# Side-chain replacements in a minibinder against a DinB family protein

The target was a DinB family protein from Cytobacillus.

Target sequence: MIENVSNHIQTVRLLTIQSLEKINPAFISTVPKGFNNNIHWNFGHIAYIQERLVFELTGERMGIGSEYETFFAAGTAPHLWQGNPPSILEIKDVLQEQTERVISVAKNKFTKTLPTPFTNKMGITFQTVGECILFSTFHEGMHLETIKRIYKSTKNK

Starting binder sequence: MKPTMTMSEFREKLDSLKAKSEAVAASGSSSDAEEEAEEIDEAFWDLIDIILLLILELIAKILGLQ

Folding the sequences together gives this model.
Amino acid sequence: MIENVSNHIQTVRLLTIQSLEKINPAFISTVPKGFNNNIHWNFGHIAYIQERLVFELTGERMGIGSEYETFFAAGTAPHLWQGNPPSILEIKDVLQEQTERVISVAKNKFTKTLPTPFTNKMGITFQTVGECILFSTFHEGMHLETIKRIYKSTKNK
Amino acid sequence: MKPTMTMSEFREKLDSLKAKSEAVAASGSSSDAEEEAEEIDEAFWDLIDIILLLILELIAKILGLQ
């Protein structure tokens, strides 16, 4: 089980990193019609939510600074940004470093109960570290879909 | 849900697409090379849909939802 979970974590993140590397930097800041954010925000949001779900909520140290919350937390958006967010290259480094830290938590704490149950905005309550890890992988995949949609909208215009 | 490949097969496909992309870039510029590059790009982005199905399958297995 944990070997399969670790393989999924690694593979999803590999796809995220390769997506980031494929996208022309000229497109990352565009907010196309019908969207509330851009590619830059989505990569930062993946990094931030991973730290929150896998480390902050499970009693582990976060490996990012508070600027990730400022620029990339739920409810933020590029049109609201004041100052300069972490660059796409800085976000790439964070995304690369996260994989081994997430796998370590999975191997050591997967079945452990959270210090406090967490209920997300959709009303789903998580009680174990493993549930947070699994949701973080699904959340990453959903934002990769958003990145794909923004990319195709921007590329074709 | 009907996933058509395993995670191992997914990894092989991803590696294959990267190798093909590098080979096309090395072959120079032509209308055939440009068309192949677009097909490789489309195939890469289609993998995002497939990874979501694989993630959901894992979640269902671990949580006993199927």
């Amino acid at each position: 089980m944990i070997e399969n979970v670790s393989n999924h974590i690694q593979t999803v993140r590999l796809l995220t990193i390769q997506s980031l590397e494929k996208i022309n930097p000229a497109f990352i800041s565009t907010v196309p019609k019908g969207f509330n954010n851009n590619i830059h925000w989505n990569f930062g949001h993946i990094a931030y939510i991973q730290e929150r779900l896998v480390f902050e909520l499970t009693g582990e140290r976060m490996g990012i600074g508070s600027e990730y919350e400022t620029f990339f937390a739920a409810g933020t958006a590029p049109h609201l940004w004041q100052g300069n967010p972490p660059s796409i290259l800085e976000i790439k480094d964070v995304l690369q470093e996260q994989t081994e830290r997430v796998i370590s938590v999975a191997k050591n704490k997967f079945t452990k109960t959270l210090p406090t149950p967490f209920t997300n905005k959709m009303g789903i309550t998580f009680q174990t570290v493993g549930e947070c890890i699994l949701f973080s992988t699904f959340h990453e995949g959903m934002h990769l879909e958003t990145i794909k949609r923004i990319y195709k909208s921007t590329k074709n215009k | 849900m009907k996933p058509t490949m395993t995670m191992s097969e997914f990894r092989e496909k991803l590696d294959s697409l990267k190798a093909k992309s590098e080979a096309v870039a090395a072959s120079g510029s032509s209308s055939d090379a440009e068309e192949e590059a677009e097909e490789i790009d489309e195939a890469f982005w289609d993998l995002i849909d497939i990874i979501l199905l694989l993630i959901l399958e894992l979640i269902a297995k671990i949580l006993g939802l199927q």

All structures and binding outcomes described here were estimated by computation, and none was measured.

## Round 1: Leu56→Ile

Replacing Leu56 with isoleucine in the binder's second helix was predicted to be harmless, with no clear gain. Both isomers lay against target Phe138, so this hydrophobic contact seemed indifferent to where the side chain branched. Binder Leu52 lost its contact with target Glu145 at no evident cost. The starting design remained the template, the best design so far and the basis for the next replacement.

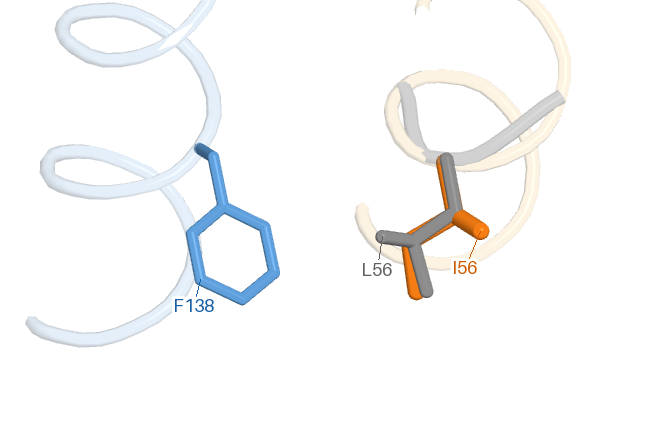
Binder Leu56→Ile beside target Phe138, with the old side chain in gray, the new one in orange and the target in blue. Here and below, any dashes link polar atoms that lie close in one sampled model; the text follows the consensus of the predictions, so the two can differ.

## Round 2: Glu42→Gln and Phe44→Glu

The variant carrying Glu42→Gln and Phe44→Glu, both in helix 2, underperformed the template in silico. At binder position 42, a salt bridge to target Lys152 became a hydrogen bond. Phe44 had covered target Leu15, Gln18, Ser19 and Lys22, whereas glutamate offered only a salt bridge to Lys22. Binder Asp41 gained a backbone hydrogen bond with that lysine but lost its salt bridge to target Lys155, and backbone hydrogen bonds with target Glu145 and Lys148 disappeared. The new charge pair was probably poor compensation for the ring's packing, although the two replacements were not tested separately.

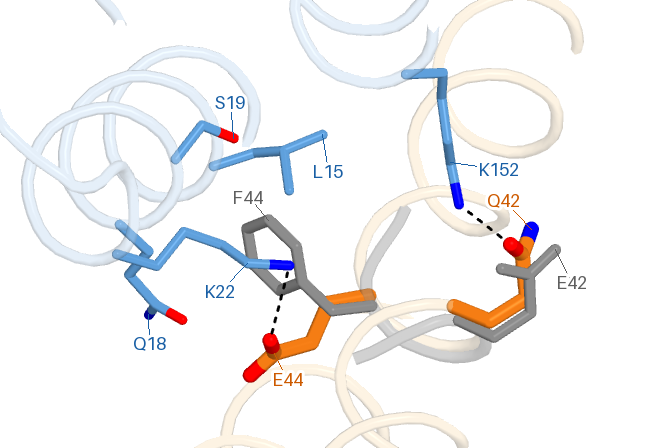
Phe44→Glu and Glu42→Gln with target Leu15, Gln18, Ser19, Lys22 and Lys152.

## Round 3: Ile55→Arg

With Ile55→Arg in helix 2, the design was expected to be a far weaker binder. Isoleucine had nestled among target Val12, Thr137 and Phe138. The arginine variant could not be placed reliably on the target, leaving no new contacts to examine. A likely explanation was that this largely nonpolar patch could neither house a long, charged side chain nor repay the cost of stripping away its water.

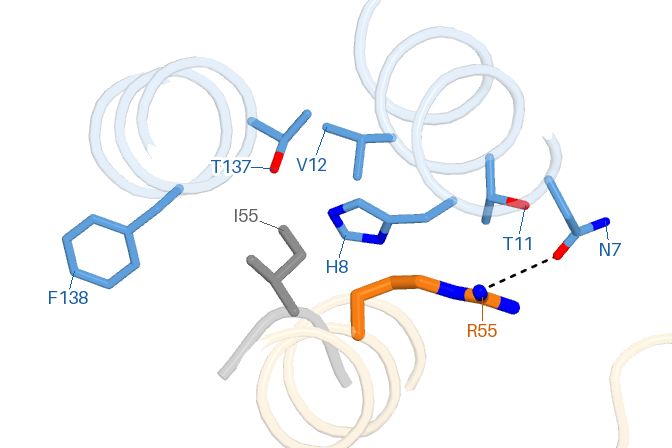
Ile55→Arg among target residues including Val12, Thr137 and Phe138.

## Round 4: Leu52→Ile

Leu52→Ile, also in helix 2, was predicted to be helpful, and the variant became the template. Leucine had touched target Phe138, Gly141 and Glu145, while isoleucine in this model rested only on Gly141. Binder Asp49 also lost its backbone hydrogen bond with target Glu145. These losses did not explain the improvement. Possibly the β-branched side chain better suited the surface over a glycine, where the target's backbone lies exposed.

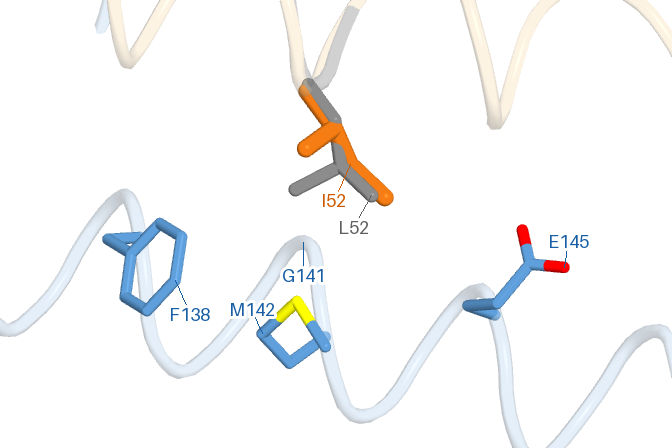
Leu52→Ile facing target Phe138, Gly141, Met142 and Glu145.

## Round 5: Arg11→Met and Ile48→Asn

Combining Arg11→Met in helix 1 with Ile48→Asn in helix 2 was predicted to be very harmful. In the template, Arg11 had hydrogen-bonded to target Asn7 and Thr11, and Ile48 had fitted against target Leu15, Leu144 and Glu145. No dependable bound arrangement emerged for the variant. Methionine could not reproduce arginine's hydrogen bonds, and asparagine would have brought a polar amide between two leucines. Either change, or both, might have been responsible.

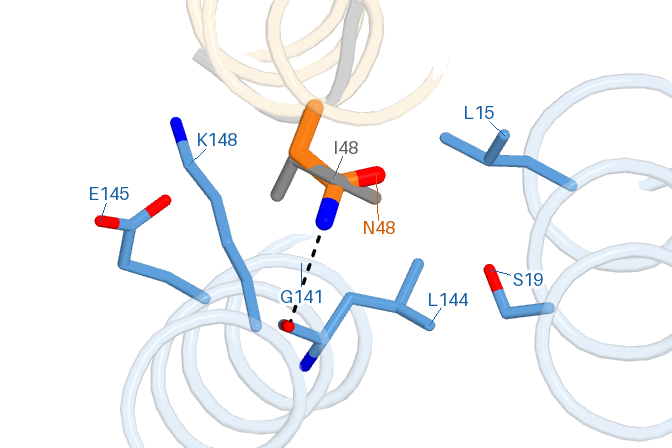
Ile48→Asn with nearby target residues including Leu15, Leu144 and Glu145.

## Round 6: Met7→Leu and Phe44→His

A design with Met7→Leu in helix 1 and Phe44→His in helix 2 outperformed the template in silico, and both replacements were carried forward. Leu7 kept methionine's contacts with target His8 and Thr11 and added Asn7. His44 gave up target Leu15 but still lay along Gln18, Ser19 and Lys22, now with a hydrogen bond to Ser19. A ring able to form hydrogen bonds plausibly suited this polar patch.

Among other shifts, binder Lys18 reached target Gln18 and Glu21, while binder Phe10 lost target Leu15 and binder Arg11 lost its bond to target Asn7. Neither replacement could be credited alone.

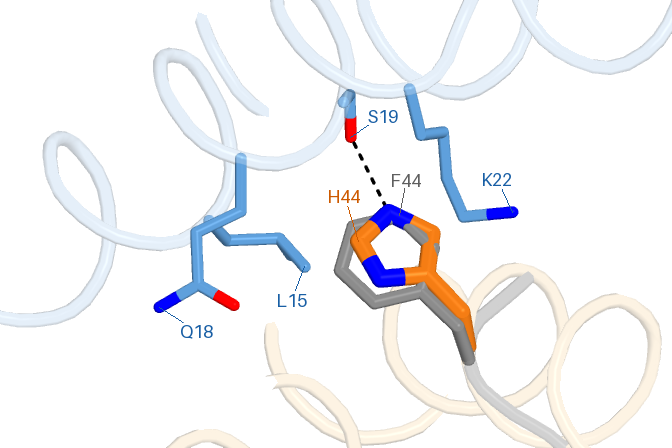
Phe44→His alongside target Leu15, Gln18, Ser19 and Lys22.

## Round 7: Ile48→Val, Asp49→Pro and Ile51→Met

Together, Ile48→Val, Asp49→Pro and Ile51→Met gave a design expected to be a stronger binder, which became the template. All three sat in helix 2. The smaller Val48 retained target Leu144 and Glu145 but released Leu15 and Lys148. The longer Met51 kept target Val12 and Leu15 and extended to Thr11, and binder Ile52 picked up target Met142.

Asp49 had formed a salt bridge with target Lys148 but had also sat near the negatively charged Glu145. Proline hardly reached either, and binder Trp45 lost its backbone hydrogen bond with Lys148. Relief of charge repulsion and methionine's reach may have outweighed the strain proline usually imposes on a helix, but the contributions could not be separated.

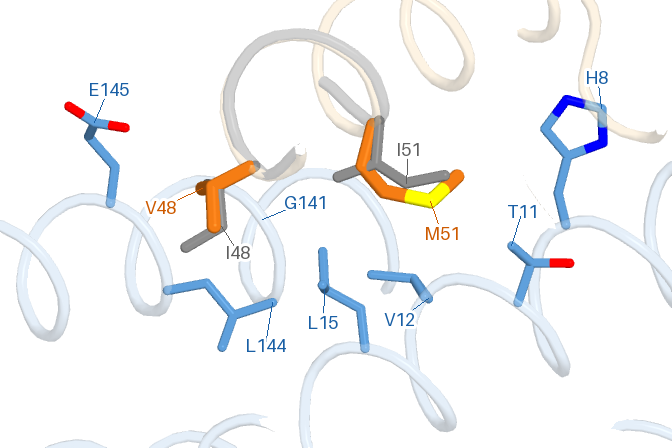
Ile48→Val and Ile51→Met with target residues including Thr11, Val12, Leu15, Leu144 and Glu145.

## Round 8: Met51→Thr

On its own, Met51→Thr was predicted to be harmful, so methionine stayed. Where methionine had spanned target Thr11, Val12 and Leu15, threonine reached only Leu15. The earlier isoleucine had also reached Val12, which suggested that this position needed more nonpolar bulk than a short, hydroxyl-bearing side chain could supply.

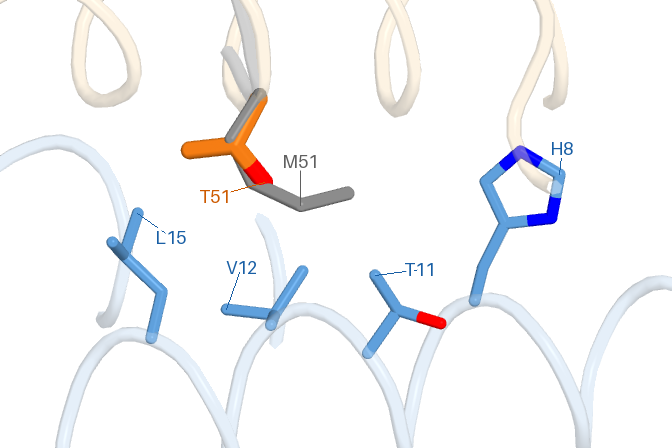
Met51→Thr opposite target His8, Thr11, Val12 and Leu15.

## Round 9: Phe10→Thr, Asp41→Glu and Trp45→Tyr

Phe10→Thr in helix 1, with Asp41→Glu and Trp45→Tyr in helix 2, underperformed in silico. Thr10 only grazed target Thr11, on which phenylalanine had rested. Glu41 preserved aspartate's interactions with target Tyr151 and Lys155 but lost those with Lys22. Tyr45 kept target Ser19, Lys148 and Tyr151, yet missed Ile23 and Ile147, which the larger indole had reached. Each replacement thus shed contacts, and gains by binder His44 and Val48 around target Leu15 apparently did not compensate.

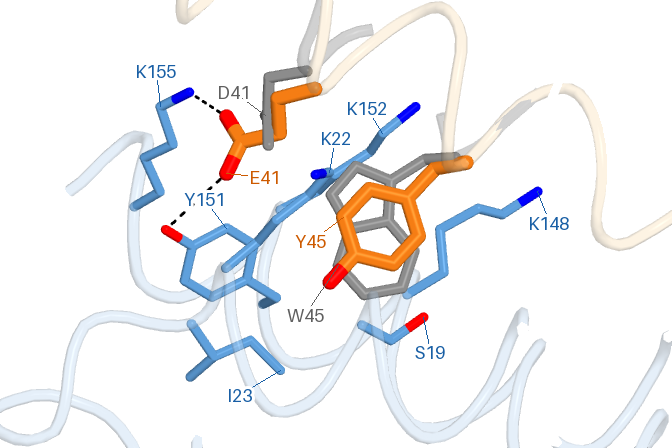
Trp45→Tyr and Asp41→Glu with target residues including Lys22, Ile23, Tyr151 and Lys155.

## Round 10: Ser29→Pro

Ser29→Pro left predicted binding about the same and was not retained. This binder position lay in the loop between the helices, where neither residue made lasting contact with the target. The loop presumably accommodated proline's restricted backbone.

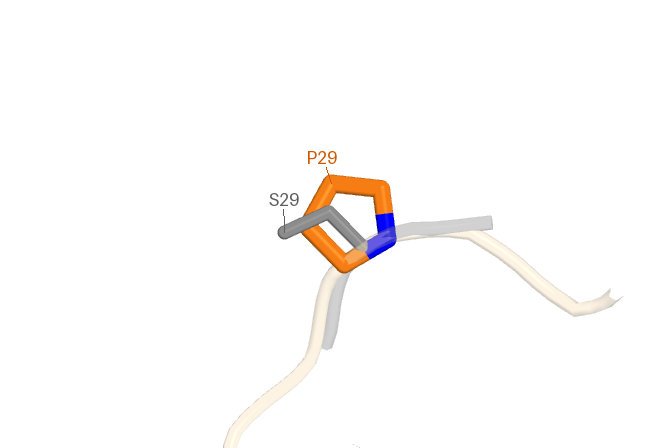
Ser29→Pro, with no target residue near enough to be drawn.

## Round 11: Lys13→Arg and Lys61→Asp

The pair Lys13→Arg and Lys61→Asp performed on a par with the template in silico and was set aside. Neither position, in helix 1 and helix 2 respectively, engaged the target steadily before or after. That probably explained why even a charge reversal was tolerated.

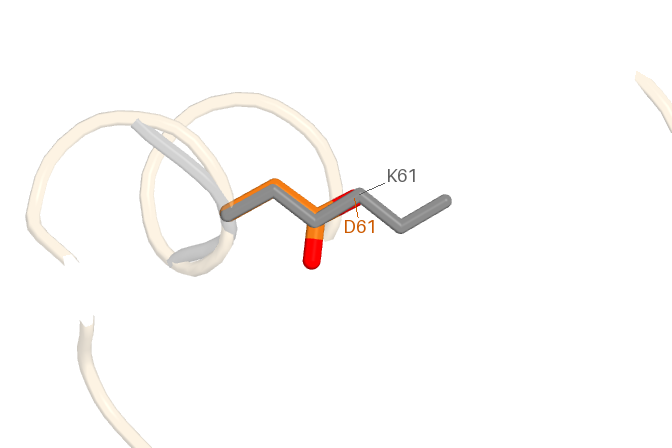
Lys61→Asp, with no target residue within drawing distance.

## Round 12: Ser21→Gly and Leu58→Phe

A weaker binder was expected from Ser21→Gly combined with Leu58→Phe. Binder position 21, in helix 1, had no consistent target contact with either residue. In helix 2, Phe58 kept leucine's contacts with target Val5, His8 and Leu134 and added Asn4. Binder Phe10 regained target Leu15, while binder Ile52 lost target Met142. Glycine may have destabilized its helix, or the ring may have shifted the packing, but the contacts did not settle the matter.

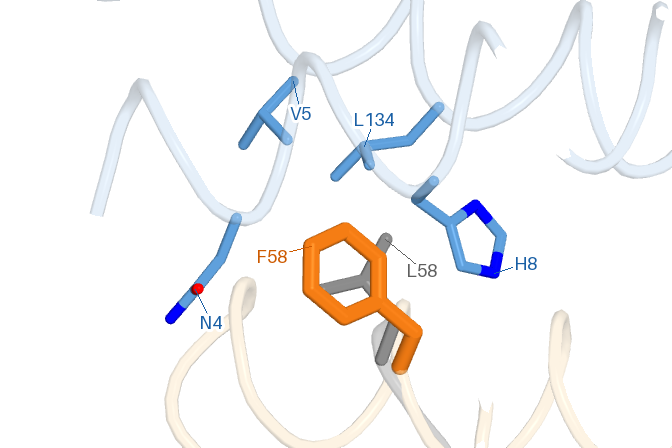
Leu58→Phe beside target Asn4, Val5, His8 and Leu134.

## Round 13: Asp32→Glu

Asp32→Glu was predicted to be neutral, and the template stood. The replacement lengthened an acidic side chain early in helix 2 without altering its charge, and neither version held a contact with the target.

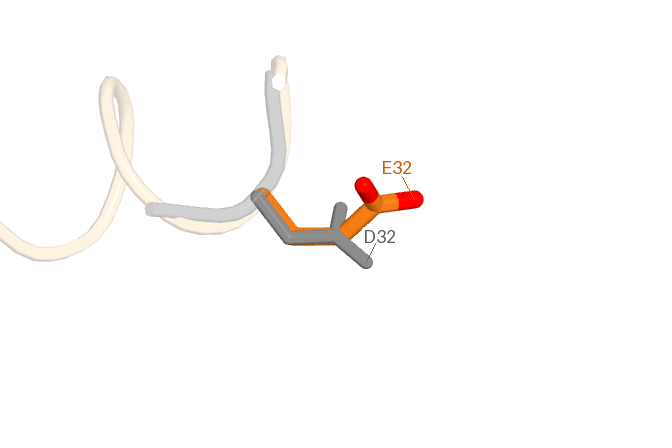
Asp32→Glu, with no target residue close enough to appear.

## Round 14: Lys20→Gln and Leu58→Phe

Paired with Lys20→Gln, Leu58→Phe underperformed the template in silico. Neither lysine nor glutamine at position 20 of helix 1 had a stable target partner. Phe58 again added target Asn4 to leucine's contacts, while binder Asp41 lost its packing against target Tyr151. The cause remained unclear, but the larger ring's extra contact evidently did not ensure a better prediction.

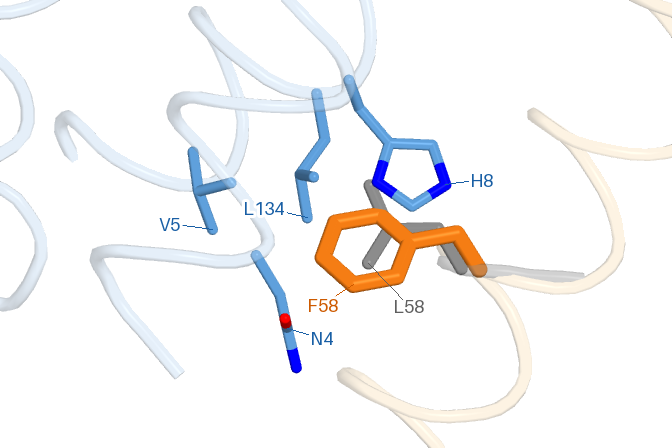
Leu58→Phe among target Asn4, Val5, His8 and Leu134.

## Round 15: Leu7→Gln, Phe10→Tyr and Trp45→Val

The design bearing Leu7→Gln, Phe10→Tyr and Trp45→Val was expected to be a much weaker binder. In the template, Leu7 had lain against target Asn7, His8 and Thr11, Phe10 against Thr11, and Trp45 across Ser19, Ile23, Ile147, Lys148 and Tyr151. The variant's position on the target was too uncertain to assign contacts. Valine's inability to fill the indole's space was a plausible cause, although the added polarity in helix 1 could also have contributed.

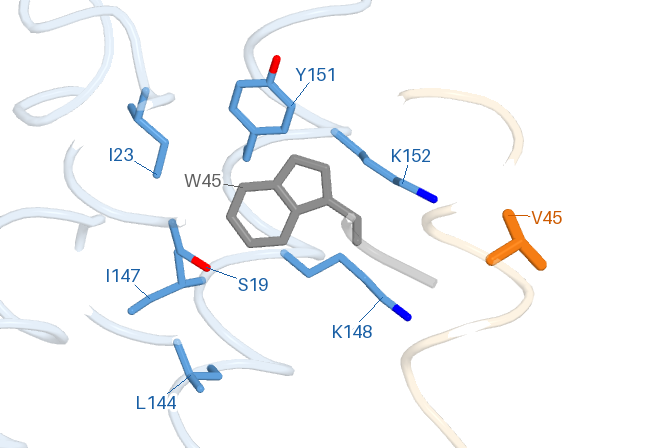
Trp45→Val, with the variant laid onto the template's pose, near target residues including Ser19, Ile23, Ile147, Lys148 and Tyr151.

## Round 16: Glu35→Lys and Leu58→Phe

Glu35→Lys with Leu58→Phe roughly matched the template in silico, and neither was adopted. Binder position 35, in helix 2, made no persistent target contact with either charge. Phe58 touched target Asn4, Val5, His8 and Leu134 as before, this time with no losses elsewhere. Phenylalanine therefore seemed tolerable in some settings, though none of these pairings improved on the leucine-bearing template.

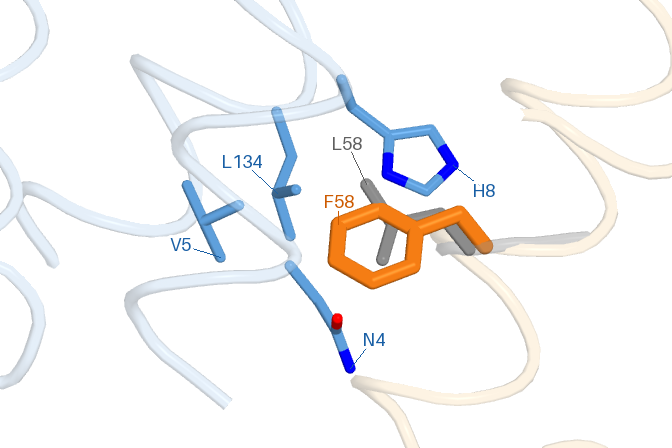
Leu58→Phe facing target Asn4, Val5, His8 and Leu134.

## Round 17: Leu56→Val

Leu56→Val was predicted to be harmless but no improvement, so leucine was kept. The shorter valine still met target Phe138, and binder Glu42 formed a salt bridge with target Lys152. Taken with round 1, this suggested that several aliphatic shapes served about equally well here.

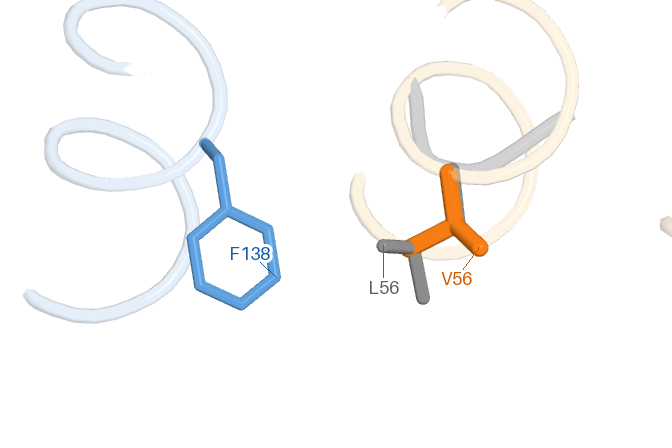
Leu56→Val next to target Phe138.

## Round 18: Asp15→Ser and Leu54→Ile

Little change in binding was predicted for Asp15→Ser with Leu54→Ile, and the template was retained. Binder position 15, in helix 1, had no regular target contact in either form. At position 54, in helix 2, both isomers merely brushed target His8, so there was probably little to gain or lose.

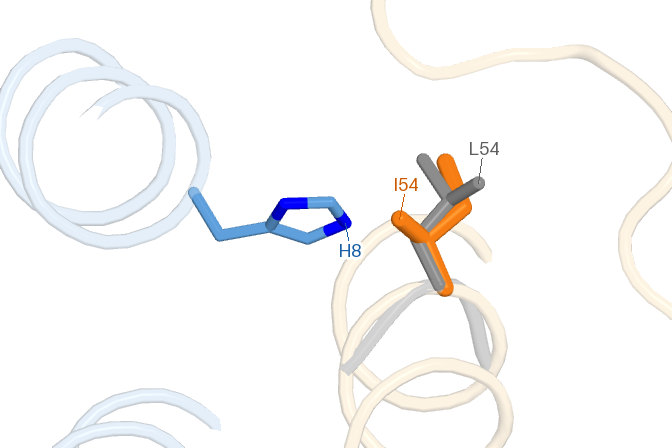
Leu54→Ile near target His8.

## The resulting design

The best design overall was the template established in round 7, carrying Met7→Leu, Phe44→His, Ile48→Val, Asp49→Pro, Ile51→Met and Leu52→Ile. It far outperformed the starting design in silico, and its interface was predicted with confidence.

Final binder sequence: MKPTMTLSEFREKLDSLKAKSEAVAASGSSSDAEEEAEEIDEAHWDLVPIMILLILELIAKILGLQ

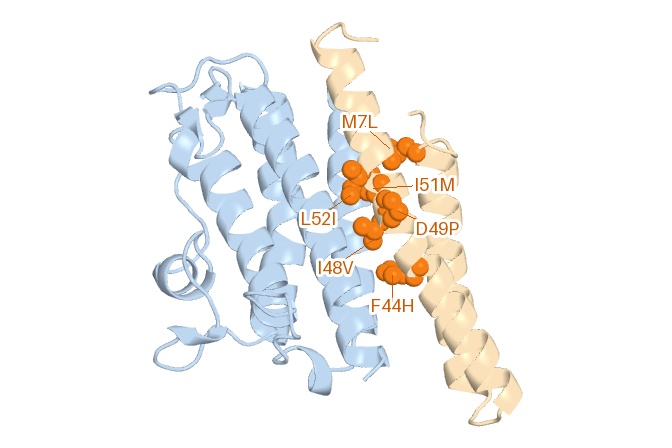
The whole final complex, with the target in pale blue, the binder in pale orange and the side chains that differ from the start as orange spheres.

## What the target wanted from a binder

The predictions favored a hydrophobic stripe along binder helix 2. Val48 met target Leu144, Met51 spanned target Thr11, Val12 and Leu15, and Ile52 lay over target Phe138, Gly141 and Met142 in the final model. Binder Ile55 and Leu56 continued the stripe at target Phe138, and binder Leu58, Ile59 and Ile62 gathered around target Leu134. Single replacements gave the clearest preferences: isoleucine over leucine at 52, methionine over threonine at 51, and isoleucine strongly over arginine at 55. Position 56 accepted leucine, isoleucine or valine.

Evidence from combined replacements was less direct. The favored binders had a large aromatic Trp45 reaching target Ile23 and Ile147, a polar ring at 44 bonding to target Ser19, and an acidic Asp41 between target Lys22 and Lys155. The best also lacked an acid at 49, beside target Glu145. In binder helix 1, nonpolar Leu7, Phe10 and Leu14 and the hydrogen-bonding Arg11 lined the target helix from Asn7 to Gln18.

The predictions argued against charged or small polar residues within the hydrophobic stripe and, more tentatively, against shrinking Trp45, placing glutamate at 44 or enlarging Leu58. Replacements confined to positions away from the interface made little predicted difference.